Mutating a minibinder against a YchJ-like NTF2-like domain

The only cysteine in this site sits in a target strand, just ahead of two histidines, and its backbone pairs with the binder's third strand. The target is a YchJ-like middle NTF2-like domain-containing protein from Gammaproteobacteria. The binder has 91 residues and also lays its first helix against the site.

Target sequence: MSQTCPCGTGLDYNDCCGRFLDQGAYPQRADLLMRSRFTAYVRRNRTYLIKTWHPDTCPALTENDLNGTEWLTLEVITHHSGLKKATVEFKAWYQTPQGAQCHHERSLFKKVKNRWVYLNPIAE

Starting binder: MRYIYNFKLTNEKGESTTLSLRQKKDGNYESRSFSYNRYIGLIMKVIKIFLDLVSKGNPTPEEIKNEVIRRLKKKGITVDVEVGKEPVYHD

Folding the sequences together gives this model.
């Protein structure tokens, strides 16, 4: 049986985020980019995360940063796209010894050289 | 009543990341991060330390702050912690 994509669409991975992580496509919307980045965290795909991060905000991402959290699934709540900026609001669930916990973020994305990249969280 | 914990993490350059941890009805926490976030790995470490502390007791904000600083083992990071109470409105 194929694995369901962890990004929360309910689709098979290869028909969903696998298009972007493994098959050379690039997400044309910020919400698709967010889903693909979550899946990259699940799969510990450091190269994809760096490729899709705005260079001004990209951290020195280590393997410990990726290996330290067991991400479970993503719920995209809403998204809005302007011409050069987009926002995605989501809940990301992760496992801890204390049970499944939730990280809630509204994230800002920008278009750089005609591609969406992740910038940073925002308050609103 | 449910608690909300607000962390402010500030580096040597004065750059800050704000993290809130809001207690939910089922006893779990929802975290949110705000502002410019070059410290994503740091945020997850702070969350995990916090969850461990509150699972084992009822620590004060000062106790949380001191233990986060100790376990984080990261020089040049200032940690401030505030706690508030919120009525139960949603789950």
């Amino acid at each position: 049986m194929s694995q369901t994509c962890p990004c929360g669409t309910g689709l098979d991975y290869n028909d969903c985020c696998g298009r972007f992580l493994d098959q050379g496509a690039y997400p044309q919307r910020a919400d698709l980019l967010m889903r693909s980045r979550f899946t990259a965290y699940v799969r510990r795909n450091r190269t994809y995360l760096i490729k899709t991060w705005h260079p001004d905000t990209c951290p020195a991402l280590t393997e410990n940063d990726l290996n330290g959290t067991e991400w479970l699934t993503l719920e995209v709540i809403t998204h809005h796209s302007g011409l050069k900026k987009a926002t995605v609001e989501f809940k990301a669930w992760y496992q801890t010894p204390q049970g499944a916990q939730c990280h809630h973020e509204r994230s800002l994305f920008k278009k750089v050289k005609n591609r969406w990249v992740y910038l940073n969280p925002i308050a609103e | 009543m449910r608690y909300i914990y607000n962390f402010k993490l500030t580096n040597e350059k004065g750059e800050s990341t704000t993290l809130s941890l809001r207690q939910k009805k089922d006893g779990n926490y929802e975290s949110r991060s705000f502002s410019y976030n070059r410290y994503i790995g740091l945020i997850m470490k702070v969350i995990k330390i916090f969850l461990d502390l509150v699972s084992k007791g009822n620590p004060t904000p000062e106790e949380i702050k001191n233990e986060v600083i100790r376990r984080l083992k990261k020089k040049g990071i200032t940690v401030d912690v505030e706690v508030g109470k919120e009525p139960v409105y949603h789950d």

All structures and outcomes here are computed, and none has been tested experimentally. Each step mutates the template, meaning the best binder so far, and mutations carry forward only when a variant replaces it.

1. Next to the template, the p.Lys48Asn variant is predicted to bind worse. In the binder's helix, Lys48 hydrogen bonds to target Thr69 and the Gly68 backbone. Asparagine only grazes target Gly68, Tyr94 and Thr96, probably because it is shorter. Binder Arg32 gains a salt bridge to target Glu124, but binder Tyr29 loses its backbone pairing with target Cys102.

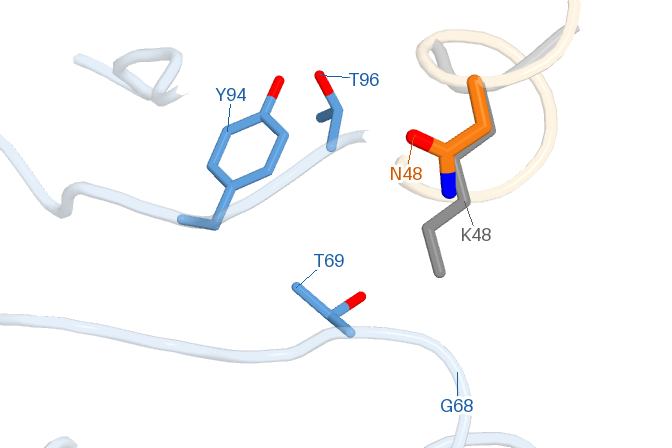
The p.Lys48Asn site, with the old side chain in gray, the new one in orange, and target Gly68, Thr69, Tyr94 and Thr96 in blue. In every panel, a dashed line is a polar contact in that particular model; a bond that most other predictions lack is treated as absent in the text.

2. For p.Lys24Glu with p.Ile47Val, predicted affinity declines. Binder position 24, in the second strand, gives up a faint contact with target Trp93, while Val47 in the helix still rests on target Tyr94. The binder also loses Tyr29's pairing with target Cys102 and Glu30's salt bridge to target Lys91. Either mutation could be responsible.

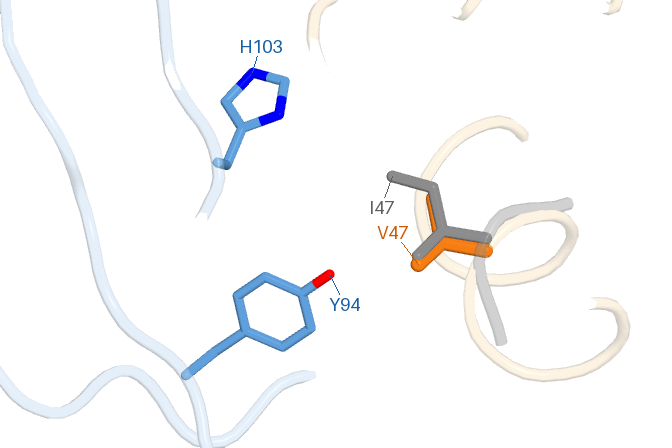
The p.Ile47Val site with target Tyr94 and His103.

3. With p.Ser31Val and p.Arg32Gln, the binder is expected to associate far less readily, and no reliable complex emerges. In the template's third strand, Ser31 hydrogen bonds with target Cys102, His103 and His104, and Arg32 lies against that last histidine. Valine lacks the hydroxyl and glutamine the charge, but their effects cannot be separated.

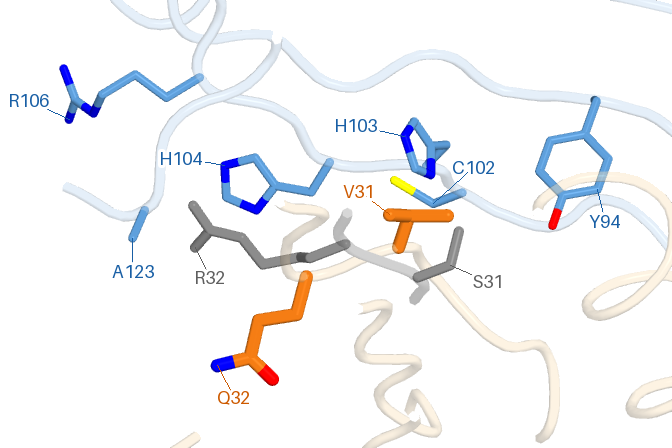
Mutations p.Ser31Val and p.Arg32Gln overlaid on the template's pose, near target Cys102, His103 and His104.

4. Introducing p.Asp52Ala sharply decreases predicted affinity and leaves the binder's placement uncertain. Asp52, in the helix, only brushes target Gln98, so its contacts do not explain a loss this large.

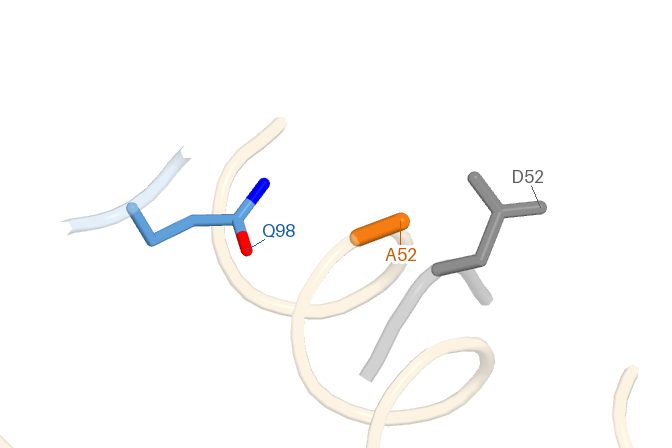
The p.Asp52Ala site beside target Gln98.

5. Compared with the template, the p.Asn28Trp variant binds better in the model. This third-strand position trades a hydrogen bond and packing with target Gln101 for packing against Trp93 and Cys102. Binder Leu51 also picks up target Thr96 and Gln98. The broad indole plausibly buries more surface, and the variant becomes the template.

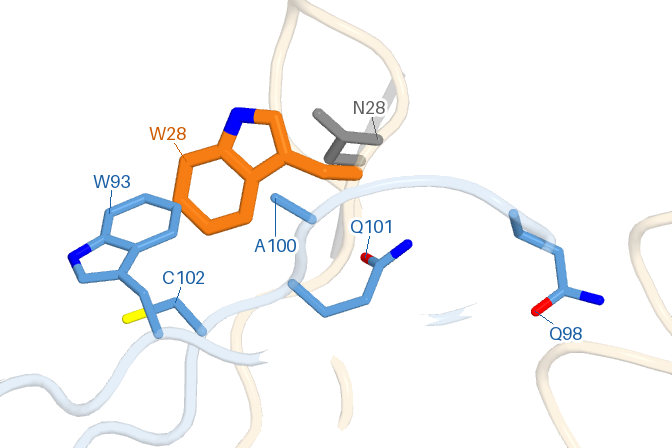
The p.Asn28Trp site with target Trp93, Gln101 and Cys102.

6. For p.Leu51Arg, computed affinity falls steeply, with no dependable pose. The template's Leu51 nestles from the helix against target Thr96, Gln98 and Gln101. Although these neighbours are polar, their carbon atoms offer a packing surface that probably suits leucine better than a long, charged side chain.

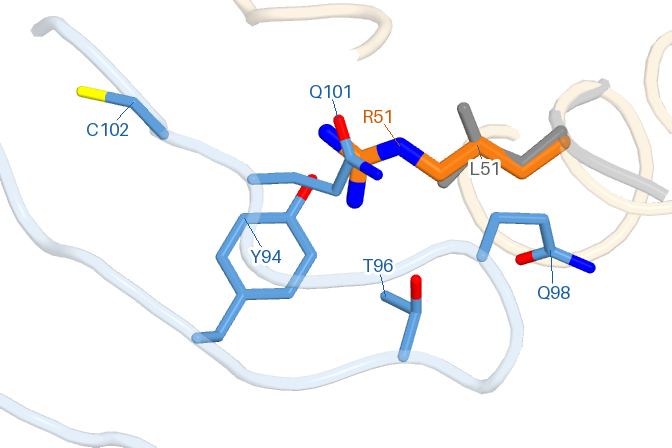
Mutation p.Leu51Arg overlaid on the template's pose, near target Thr96, Gln98 and Gln101.

7. The p.Arg32His variant is predicted to associate much less readily and cannot be placed with confidence. Binder Arg32 lies against target His104 and forms a salt bridge with Glu124. Histidine is shorter and mostly neutral, so this particular template may depend on arginine's reach and charge.

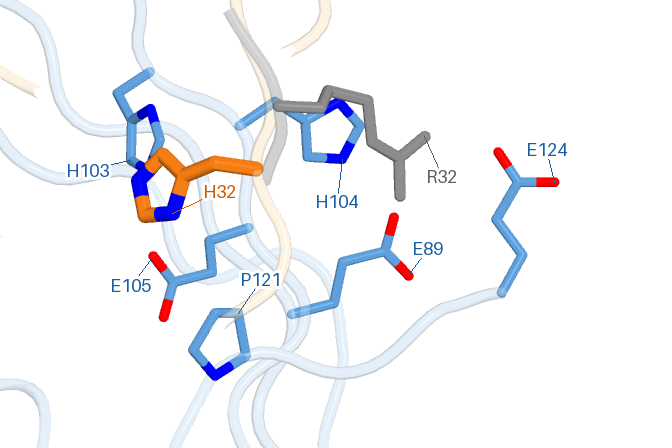
Mutation p.Arg32His overlaid on the template's pose, near target His104 and Glu124.

8. Introducing p.Tyr36Phe increases predicted affinity. At the start of the binder's helix, tyrosine leans on target Asn120, whereas phenylalanine meets Trp71 and His103. Removing the hydroxyl likely lets the ring settle among these aromatics. Hydrogen bonds appear from binder Arg32 to target His104 and binder Asn37 to target Tyr41, though binder Met44 leaves target Trp71. Phe36 carries forward.

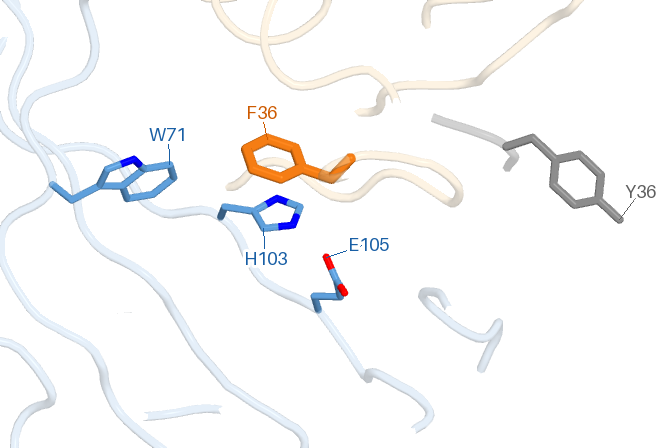
The p.Tyr36Phe site with target Trp71, His103 and Glu105, the old binder overlaid on the new pose.

9. Against the template, the p.Met44Glu variant is modelled as binding far worse, without a trustworthy pose. The binder's Met44 extends from the helix onto target Thr69 and Tyr94. Glutamate would presumably have to shed water there with no positive partner to compensate.

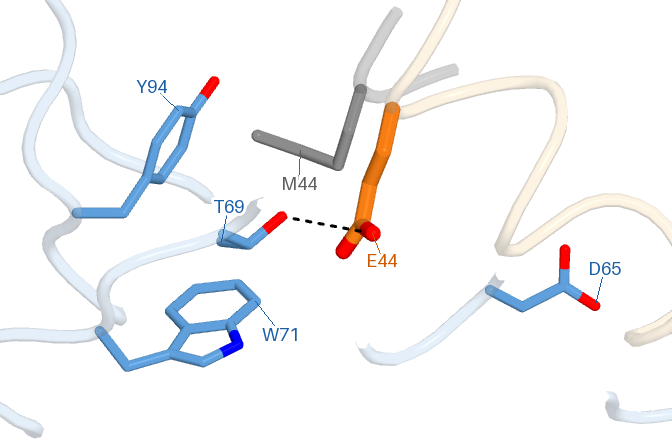
The p.Met44Glu site with target Asp65, Thr69, Trp71 and Tyr94.

10. For p.Asn37Trp, predicted affinity improves. In the helix, Asn37 hydrogen bonds to target Tyr41 and Tyr118 and touches Trp53. Tryptophan contacts all three plus target Trp71, Phe90, Ala92 and His103, and hydrogen bonds to Glu105. It appears to fill an aromatic pocket that asparagine leaves partly empty. Binder Arg38 also gains target Pro59, and Trp37 joins the template.

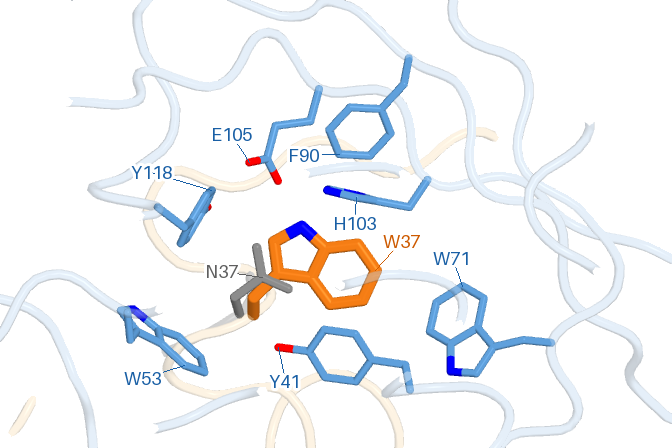
The p.Asn37Trp site among target Tyr41, Trp53, Trp71, Phe90, His103, Glu105 and Tyr118.

11. The p.Ser33Arg variant is expected to associate less readily. At the end of the third strand, serine hardly reaches the target, while arginine hydrogen bonds to the target's Pro121 backbone and lies along Pro121, Ile122 and Ala123. However, binder Arg32 loses its bonds to target His104 and Glu124, and binder Ile40 leaves target Asp65. Those losses seem to outweigh the gains.

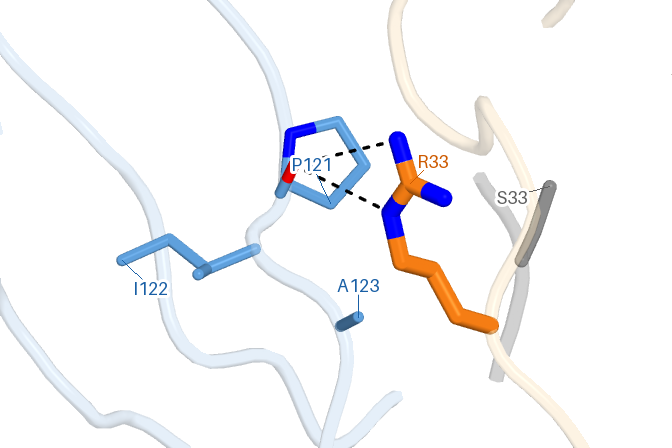
The p.Ser33Arg site with target Pro121, Ile122 and Ala123.

12. Introducing p.Trp28Asn with p.Phe34Asp raises computed affinity. The restored Asn28 leaves target Trp93 and Cys102 for Ala100 and Gln101, regaining its hydrogen bond to the latter. Binder loop position 34 only skims target Pro121 before and after. Binder Glu30 adds packing with target Cys102, and binder Arg38 with target Thr57. Neither mutation can take sole credit, and both carry forward.

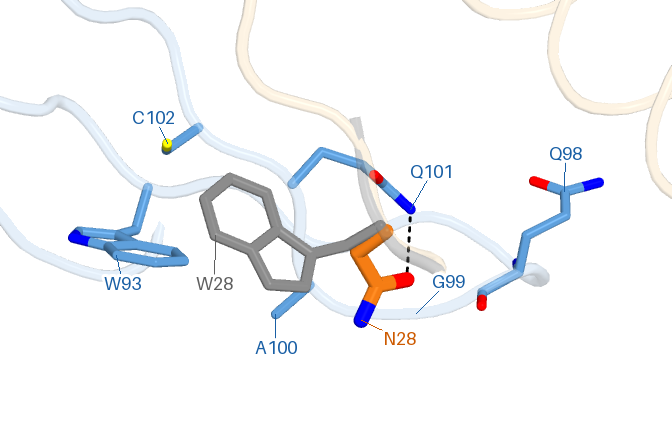
The p.Trp28Asn site with target Trp93, Ala100, Gln101 and Cys102.

13. The p.Ser35Thr variant is predicted to bind about as well as the template, which stays. Either loop residue only grazes target Pro121, so the extra methyl apparently adds little. Binder Ile40 loses contact with target Tyr41 at no evident cost.

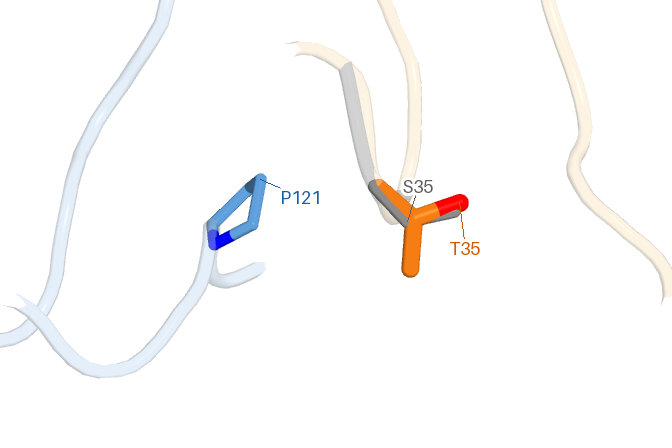
The p.Ser35Thr site beside target Pro121.

14. For p.Asn28Arg with p.Lys48Asn, predicted affinity shows no real departure from the template. Arg28 rests on target Trp93 instead of Ala100 and Gln101, and Asn48 lacks the hydrogen bond to target Gly68. Binder Ser31 also drops a bond to target Cys102. Since Asn48 alone is unfavorable in step 1, either Arg28 compensates or this template relies less on lysine.

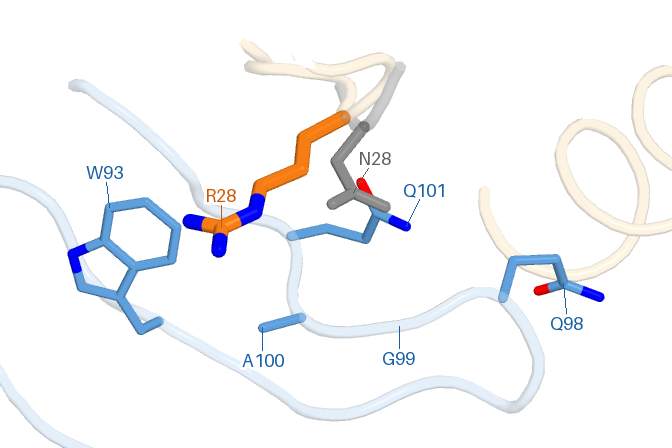
The p.Asn28Arg site with target Trp93, Ala100 and Gln101.

15. The p.Arg38His variant associates about as readily as the template in the model. Arginine reaches from the helix to the target loop at Thr57 and Pro59. Histidine keeps the proline contact and hydrogen bonds to the threonine's backbone, which looks like an even trade.

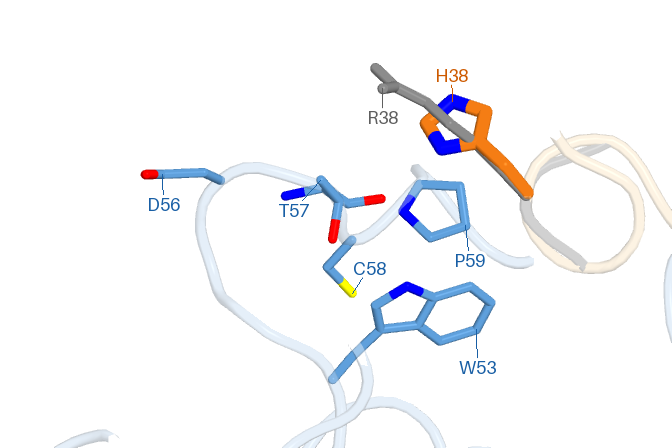
The p.Arg38His site with target Asp56, Thr57 and Pro59.

16. Introducing p.Arg32His with p.Ser35Phe leaves predicted affinity essentially unchanged. His32 still touches target His104 but loses the hydrogen bond to it and the salt bridge to Glu124. Phe35 gains target Asn120, and binder Arg38 bonds to the target's Thr57 backbone. The contrast with step 7 could reflect either Phe35 or the mutations adopted since.

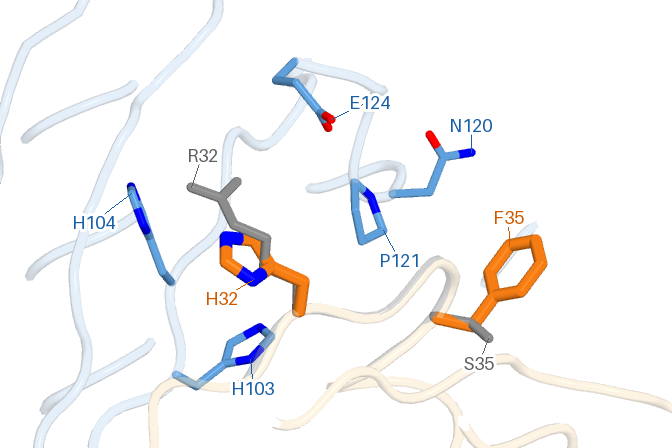
The p.Arg32His and p.Ser35Phe sites with target His104, Asn120, Pro121 and Glu124.

17. Next to the template, a variant with p.Glu30Arg and p.Lys48Gln is expected to bind about equally well. Arg30 forfeits the salt bridge to target Lys91 and the hydrogen bond to His104, yet still lies across Cys102 and His104. Gln48 preserves the bond to the target's Gly68 backbone. Reach may matter more than charge at these positions.

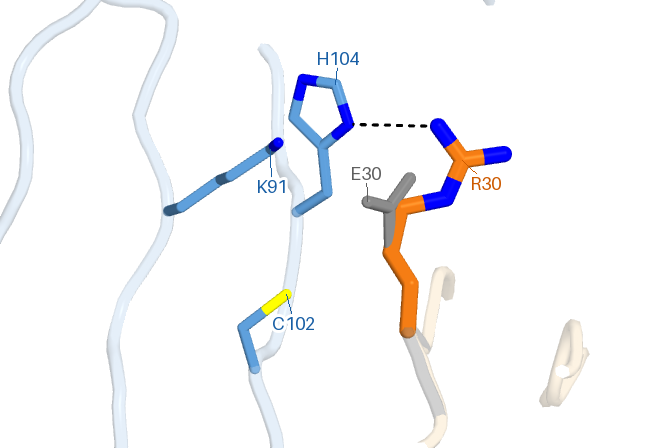
The p.Glu30Arg site with target Lys91, Cys102 and His104.

18. For p.Gly41Arg with p.Leu51Gln, both in the helix, computed affinity declines. Arg41 gains packing against target Asn64 and Asp65, while Gln51 keeps target Gln101 but loses Thr96 and Gln98. Binder Ser55 picks up that Gln98, but binder Tyr29 and Ser31 each lose a hydrogen bond to target Cys102. Looser strand pairing may explain the decline, whichever mutation causes it.

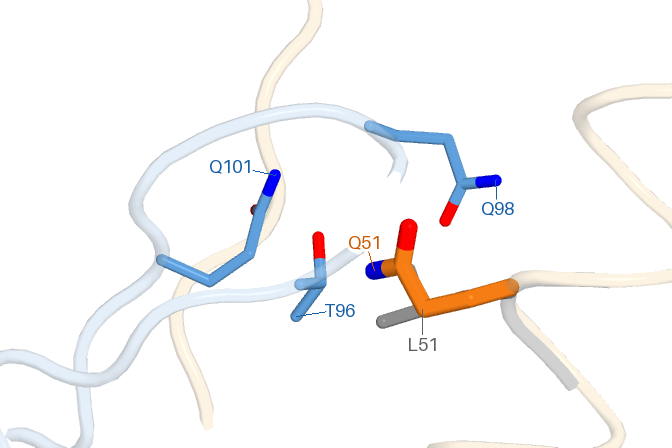
The p.Leu51Gln site with target Thr96, Gln98 and Gln101.

19. With p.Ser20Thr and p.Asn28Arg, the binder is predicted to associate about as readily as the template. Position 20, in the second strand, makes no lasting target contact either way. Arg28 keeps target Ala100 and exchanges Gln101 for Trp93, suggesting that this position has comparable ways to meet the target.

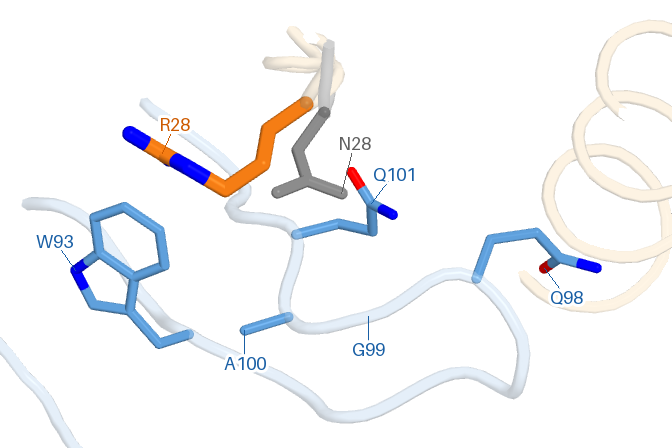
The p.Asn28Arg site near target Trp93, Gln98, Ala100 and Gln101.

The best design overall is the template from step 12, predicted to bind far better than the start and with a confidently modelled interface. It carries p.Phe34Asp, p.Tyr36Phe and p.Asn37Trp, with position 28 back at asparagine.

Final binder: MRYIYNFKLTNEKGESTTLSLRQKKDGNYESRSDSFWRYIGLIMKVIKIFLDLVSKGNPTPEEIKNEVIRRLKKKGITVDVEVGKEPVYHD

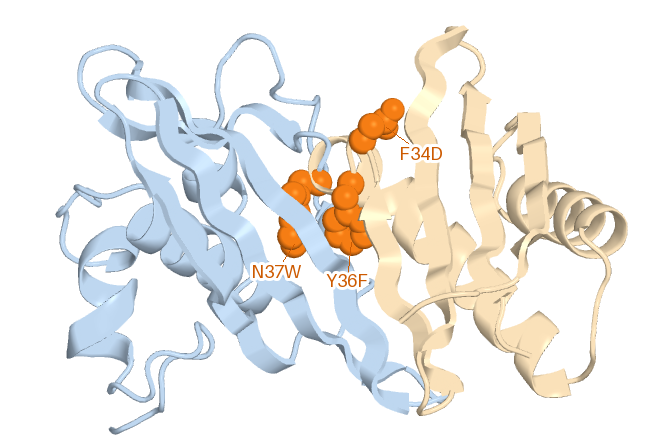
The final complex, with the target in pale blue, the binder in pale orange, and side chains that differ from the start as orange spheres.

For this target, the predictions favor a paired strand next to a helix with aromatic anchors. Keep binder Tyr29 and Ser31 hydrogen bonded along target Gln101 to His104. Use phenylalanine at binder position 36, against target Trp71 and His103, and tryptophan at 37, where it can fill the aromatic pocket and bond to target Glu105. Farther along the helix, nonpolar Met44, Ile47 and Leu51 suit the target surface from Tyr94 to Gln101.

Arginine is the safer choice at binder position 32, as is a long hydrogen bond donor at 48, although both preferences depend on context. Positions 28, 30, 35 and 38 appear more forgiving. The predictions argue against glutamate at 44, arginine at 33 or 51, and alanine in place of Asp52, and they suggest caution with any added contact that comes at the expense of the strand pairing.